A water-repelling isoleucine on one helix of the target, with glutamates close by, lies at the heart of this binding site. The target is a non-specific lipid-transfer protein from the core genistoid legumes, and the binder is a helical miniprotein of 91 residues. All structures here are models, so every effect on binding is a prediction and not a measurement.

Target sequence: MNLSSSTIGSLILFHLLLASPSPYCVAHIECAEIIEYLQTCVGYLKHGGASDKPPSTCCDGVKAVLNKLKSVDDKRDACNCIKAIVQITKLKLENARNVPIKCGIKIPFQISPDFDCSS

Starting binder: MKKKLLEAFLKYIERMLKLSKNPDAKDFEKRAKKIAKKLKKKGSESVAEDIFDLLLDMMTFFKENAPDLKEEPKELKDLLQDFIEDYAKNN

In silico complex, binder last:
């Protein structure tokens, strides 16, 4: 009822404390982390990907994400994260698919219209 | 994404920006308010990209231009994580 910035912040912190998720049930790689690594790629793609090379910072970001993918769960989470980013930003799928190809980097999933992250 | 949840999310962002010492936070606050108006008018789907872009631009700006601020970049990263996780679960 009396919602102030400190009241809202307190409610969020209170919810996190009571939500008592298993402390050992930690996400392996976070989508925000992937977005930080790939933000130059997103910028490149939003401008249509007009140059035939992605920026080197974009390619470095792709490598950094791949180096973080240790488990099958990490790969599935990264796949779902990239799917969400493409859907939210309405980037052309073929342009997003071409980024790893143009960087010369092999990725462990397909960026395709049916974007299946389950296997 | 539920409209009511996104309205509360945008209100939180607006209030966080209001408390910021950085004068450029006013521009981001104006942008958040514009998104909130669009949300009321056109619904949740219409603003998903706008919210993503706002959070990403804020993260980039504060990292580059206010390196002495620690809590604001961390909170922005947490907000972005929450937003994307919710989007992925519902799509």
């Amino acid at each position: 009822m009396n919602l102030s910035s400190s009241t809202i912040g307190s409610l969020i912190l209170f919810h996190l404390l009571l939500a008592s998720p298993s402390p050992y049930c930690v996400a392996h790689i976070e989508c925000a982390e992937i977005i930080e690594y790939l933000q130059t790629c997103v910028g490149y793609l939003k401008h249509g990907g007009a140059s035939d090379k992605p920026p080197s910072t974009c390619c470095d970001g792709v490598k950094a994400v791949l180096n973080k993918l240790k488990s099958v769960d990490d790969k599935r989470d990264a796949c779902n994260c990239i799917k969400a980013i493409v859907q939210i930003t309405k980037l052309k799928l073929e342009n997003a698919r071409n980024v790893p190809i143009k960087c010369g980097i092999k990725i462990p999933f397909q960026i395709s219209p049916d974007f299946d992250c389950s296997s | 994404m539920k409209k009511k949840l996104l309205e509360a999310f945008l209100k939180y962002i607006e209030r966080m920006l209001k408390l910021s010492k950085n004068p450029d936070a006013k521009d981001f606050e104006k942008r958040a308010k514009k998104i909130a108006k669009k949300l009321k008018k056109k619904g949740s789907e219409s603003v998903a990209e706008d919210i993503f872009d706002l959070l990403l631009d804020m993260m980039t700006f504060f990292k580059e231009n206010a390196p002495d601020l620690k809590e604001e970049p961390k909170e922005l990263k947490d907000l972005l994580q929450d937003f994307i996780e919710d989007y992925a679960k519902n799509n």

The binder's third and fourth helices lie across that isoleucine, the target's Ile35. Each mutant is built on the current lead, initially the starting binder, and compared with it. Substituted residues always belong to the binder.

The first mutant has tyrosine in place of Leu19, which makes no steady target contact, and lysine in place of Gln81, which touches the target's Glu30 and Cys31 and hydrogen-bonds to the backbone of Cys31 and Ala32. The pair is predicted to be strongly deleterious. The binder shifts, and Lys81 touches only the target's Ala32. The lost hydrogen bonds are a likely cause, although Tyr19, still without a steady contact, may contribute.

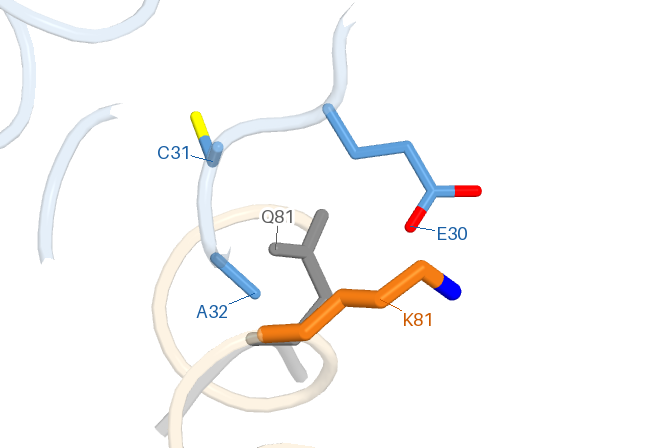
Lysine in place of Gln81 near the target's Glu30, Cys31 and Ala32, with the old side chain gray, the new one orange and target residues blue. Dashes in these pictures mark polar contacts in a single prediction; only those that persist from model to model count as bonds in the text.

Glutamine in place of Tyr12 changes a first-helix residue with no steady hold on the target. The predicted effect is neutral. Gln12 finds no lasting partner either, and contacts elsewhere change only modestly.

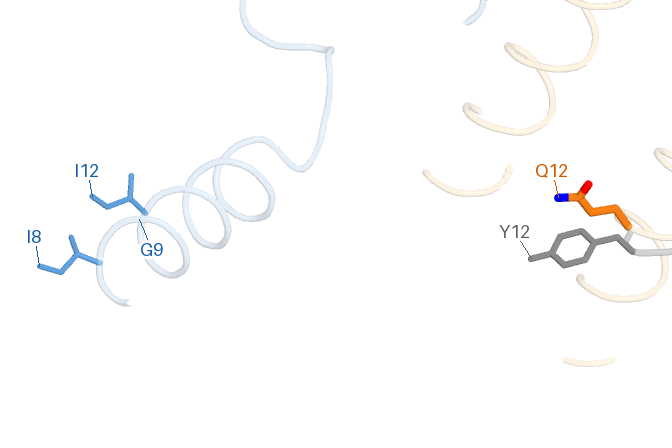
Glutamine in place of Tyr12, with the target's Ile8, Gly9 and Ile12.

Methionine in place of Tyr12 comes with phenylalanine in place of Leu80, which rests on the target's Ala32 and Ile35. Together they are predicted to be neutral. In a shifted pose, Met12 reaches the target's Phe14, while Phe80 keeps Ile35 but leaves Ala32.

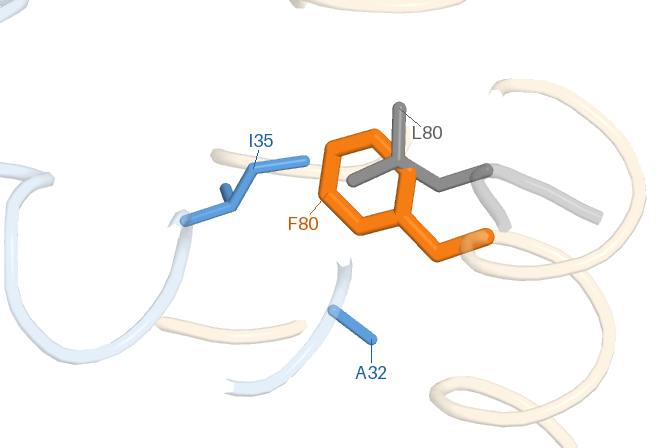
Phenylalanine in place of Leu80, beside the target's Ala32 and Ile35.

Leucine in place of Gln81 alters, on its own, the residue bonded to the backbone of the target's Cys31 and Ala32. A strongly deleterious effect is predicted, and the model cannot place the binder with confidence. Neither leucine nor lysine has glutamine's amide, which can both donate and accept hydrogen bonds, so that group probably anchors the helix.

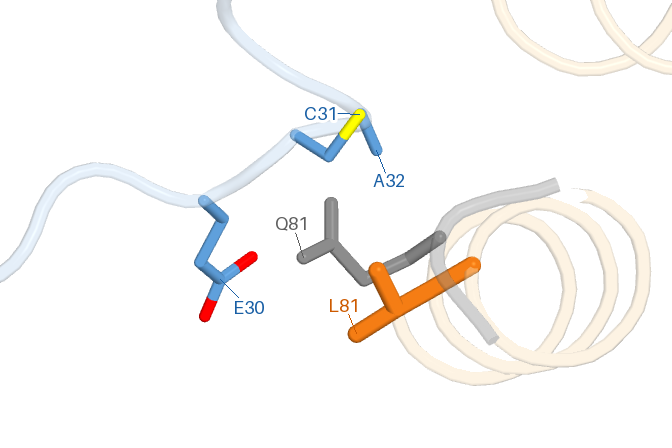
Leucine in place of Gln81, with the target's Glu30, Cys31 and Ala32.

Glutamate in place of Arg15 reverses a charge that has no steady target partner. This is predicted to be neutral. The pose moves and Glu15 just grazes the target's Thr7, suggesting that little depends on this charge.

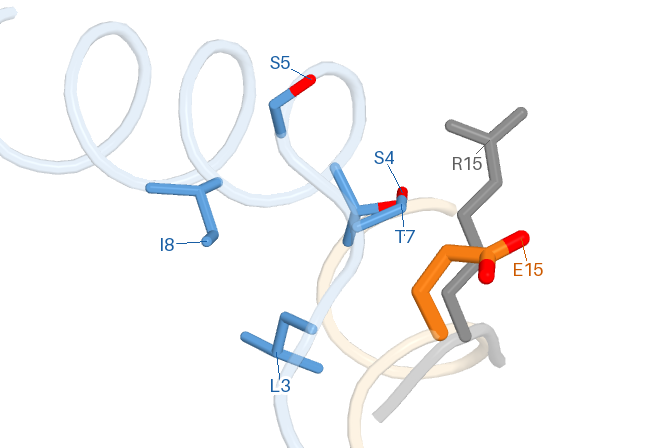
Glutamate in place of Arg15, near the target's Leu3, Ser4, Ser5, Thr7 and Ile8.

Phenylalanine in place of Leu80 now appears alone, at the contact with the target's Ala32 and Ile35. The prediction is again neutral. The binder shifts and the ring keeps only Ile35, so a larger hydrophobic group seems tolerated without being useful.

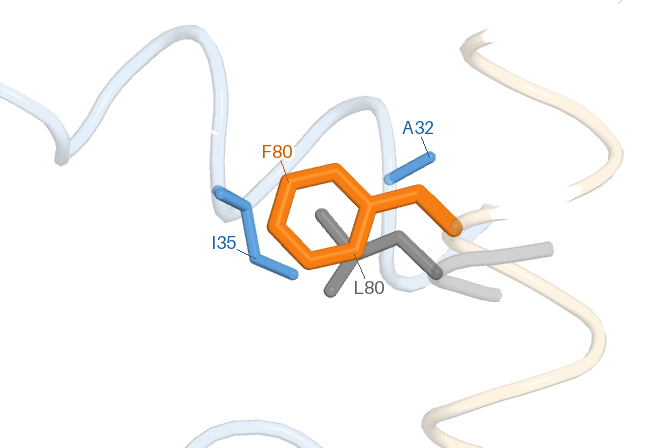
Phenylalanine in place of Leu80 as a single substitution, with the target's Ala32 and Ile35.

The next mutant combines phenylalanine in place of Leu80 with isoleucine in place of Phe52, whose ring covers the target's Ile35, Ile88 and Thr89. It is predicted to be strongly deleterious, and no reliable pose emerges. Since Phe80 alone is tolerated, the loss of Phe52 is implicated, at least in this combination. A shorter, branched side chain probably cannot span the same patch.

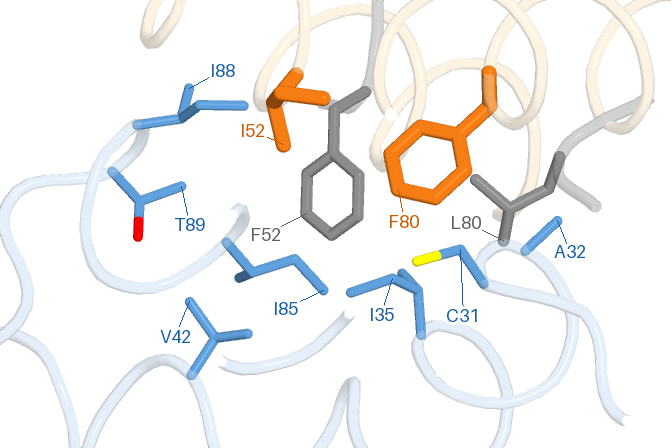
Isoleucine in place of Phe52 and phenylalanine in place of Leu80, with target residues including Ile35, Ile88 and Thr89.

Isoleucine in place of Ala88 enlarges a residue that only brushes the target's Ala84. The substitution is predicted to be beneficial, and this mutant becomes the current lead. The new side chain sits against Ala84, as does the binder's Ile84, and the binder's Leu56 reaches the target's Val42. Filling this nonpolar gap apparently outweighs a lost salt bridge between the binder's Lys63 and the target's Glu36.

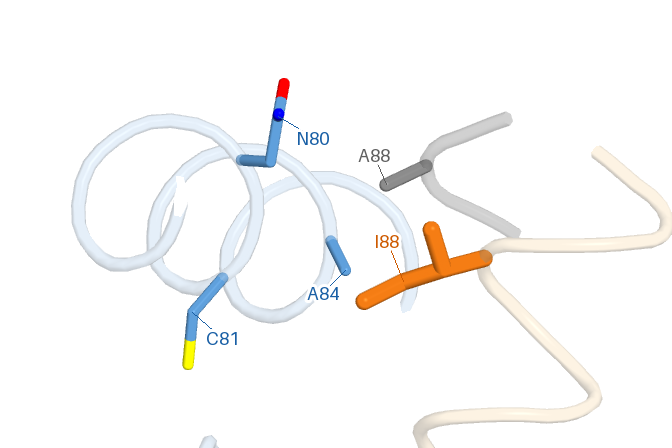
Isoleucine in place of Ala88, with the target's Asn80, Cys81 and Ala84.

Phenylalanine in place of Pro73 puts a ring where there is no steady target contact. The predicted result is neutral. Phe73 skims the target's Glu36, while the binder shifts and gives up some packing on Ala32 and Glu33, apparently at little cost.

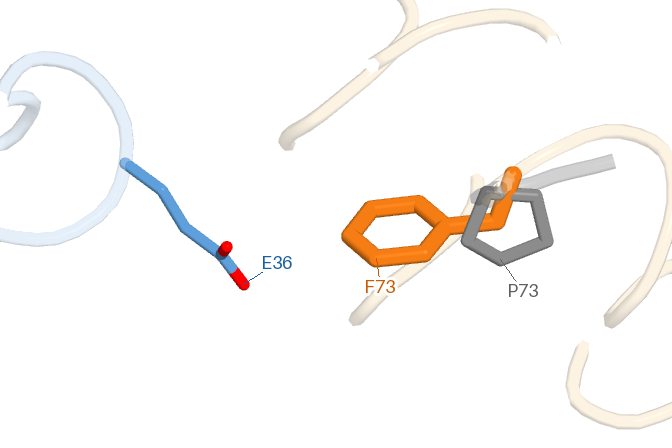
Phenylalanine in place of Pro73 near the target's Glu36, with the earlier binder overlaid on the new pose.

Lysine in place of Tyr87 removes a ring that lies against the target's Ala84, Gln87 and Ile88. This mutant is predicted to be deleterious. Lys87 touches the same residues, but other fourth-helix contacts with the target's Ala32, Glu33 and Ala84 disappear. A flexible, charged chain may brace the helix less well than a flat ring.

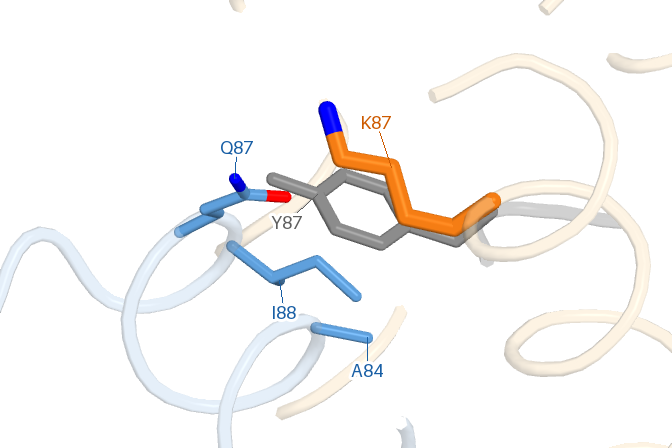
Lysine in place of Tyr87 by the target's Ala84, Gln87 and Ile88, with the earlier binder overlaid on the new pose.

Leucine in place of Ala48, which grazes the target's Ile88, accompanies methionine in place of Ile84, which touches the target's Cys31, Ile35 and Ala84. The combination is predicted to be beneficial and takes over as the current lead, keeping isoleucine at binder position 88. Leu48 still makes only glancing contact, whereas Met84 retains the old partners and adds the target's Ile88. As the pose shifts, the binder's Tyr87 hydrogen-bonds to the target's Gln87. Methionine's flexible reach is a plausible explanation, but neither substitution is tested alone.

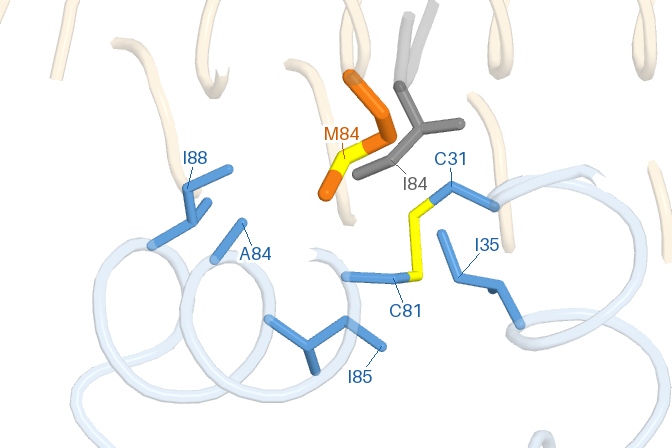
Methionine in place of Ile84, among target residues including Cys31, Ile35, Ala84 and Ile88.

Aspartate in place of Leu80 brings a charge to the contact with the target's Ala32 and Ile35. The prediction is strongly deleterious, with no dependable binding pose. Burying a carboxylate on nonpolar side chains is costly, and the target's nearby Glu30 may also repel it.

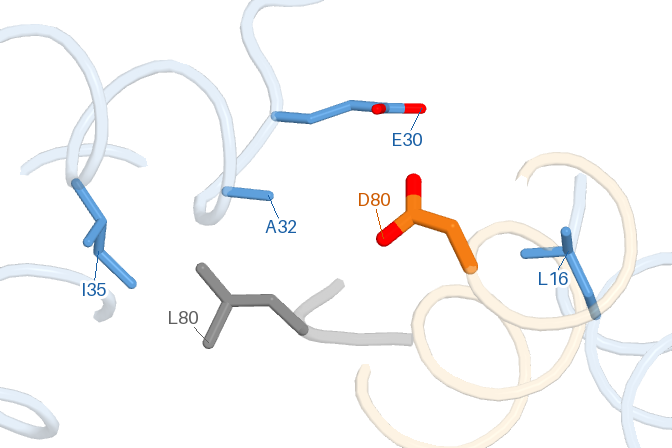
Aspartate in place of Leu80, overlaid on the earlier pose with the target's Leu16, Glu30, Ala32 and Ile35.

Lysine in place of Glu49 changes a residue that forms a salt bridge with the target's Lys46 and touches its Ile88 and Thr89. The charge reversal is predicted to be neutral. Lys49 keeps only Thr89. The bridge may be dispensable because the binder's Asp53 also pairs with Lys46.

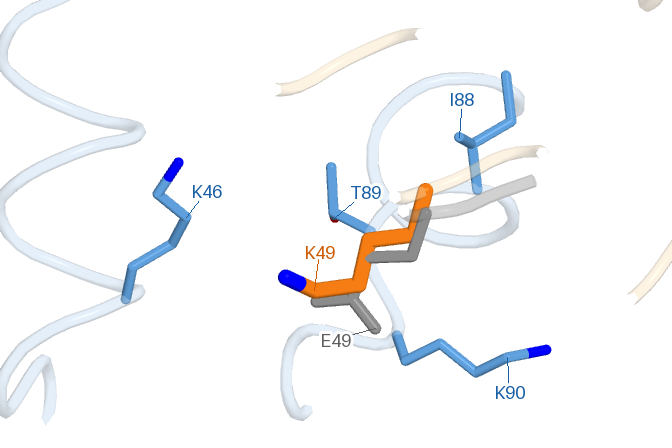
Lysine in place of Glu49, with the target's Lys46, Ile88, Thr89 and Lys90.

Tyrosine in place of Met84 sets a ring where methionine meets the target's Cys31, Ile35, Ala84 and Ile88. This is predicted to be strongly deleterious. Tyr84 touches the target's Cys31, Cys81 and Ala84 but neither isoleucine, and the displaced helix loses other contacts. The rigid ring probably fits poorly in a space that accepts isoleucine or methionine.

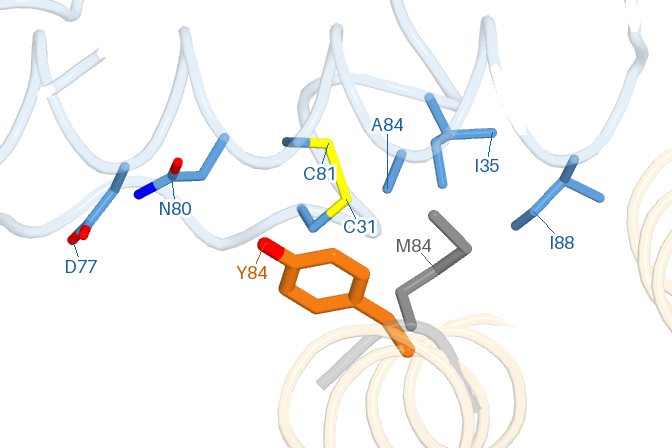
Tyrosine in place of Met84, among target residues including Cys31, Ile35, Cys81 and Ala84.

Valine in place of Phe52 shrinks the side chain covering the target's Ile35, Ile85, Ile88 and Thr89. A deleterious effect is predicted. Val52 scarcely reaches Ile35 and Ile88, and the binder shifts, its Leu48 and Leu56 taking up some of that packing. Like isoleucine, valine seems too short to stand in for the ring.

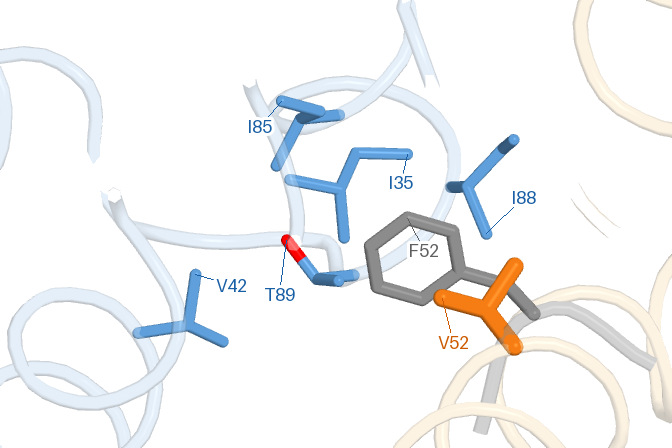
Valine in place of Phe52, with the target's Ile35, Val42, Ile85, Ile88 and Thr89.

Glycine in place of Leu80, the partner of the target's Ala32 and Ile35, is paired with threonine in place of Tyr87, which touches the target's Ala84, Gln87 and Ile88 and hydrogen-bonds to Gln87. The mutant is predicted to be strongly deleterious. The pose shifts, Gly80 has no steady contact, and Thr87 keeps only the target's Ile88. Both remove packing, and glycine may weaken the helix, so their shares cannot be separated.

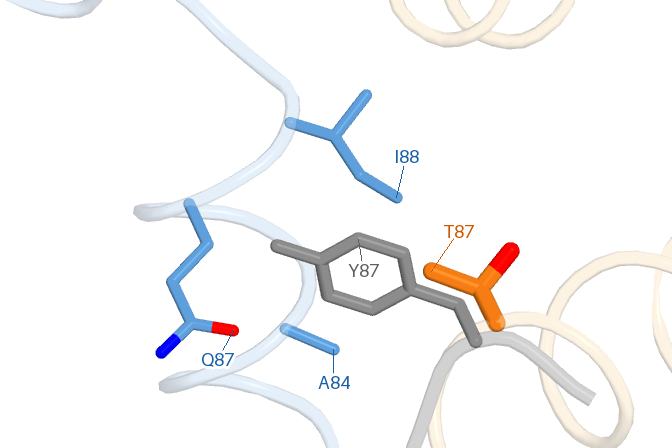
Threonine in place of Tyr87, with the target's Ala84, Gln87 and Ile88.

The best design overall carries leucine in place of Ala48, methionine in place of Ile84 and isoleucine in place of Ala88. Its interface is modeled with confidence, and the substitutions together are predicted to be strongly beneficial relative to the start.

Final binder: MKKKLLEAFLKYIERMLKLSKNPDAKDFEKRAKKIAKKLKKKGSESVLEDIFDLLLDMMTFFKENAPDLKEEPKELKDLLQDFMEDYIKNN

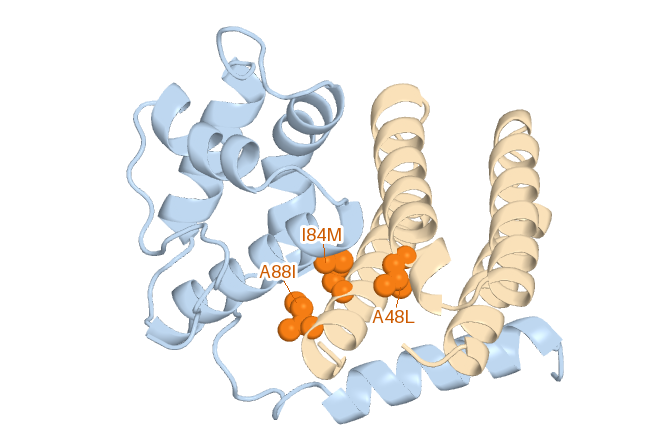
The final complex, with the target pale blue, the binder pale orange and the side chains that differ from the start as orange spheres.

The predictions favor a binder that covers the target's Ile35, Ala84 and Ile88 with well-fitted hydrophobic side chains. On the binder, that means phenylalanine at 52, leucine or phenylalanine at 80, a nonaromatic chain such as methionine at 84, tyrosine at 87, and isoleucine over alanine at 88. They also favor glutamine at 81, hydrogen-bonded to the backbone of the target's Cys31 and Ala32. Binder positions 12, 15, 49 and 73 tolerate the changes tried. The models argue against shrinking the rings at 52 or 87, putting an acid at 80 or tyrosine at 84, and giving up the amide at 81.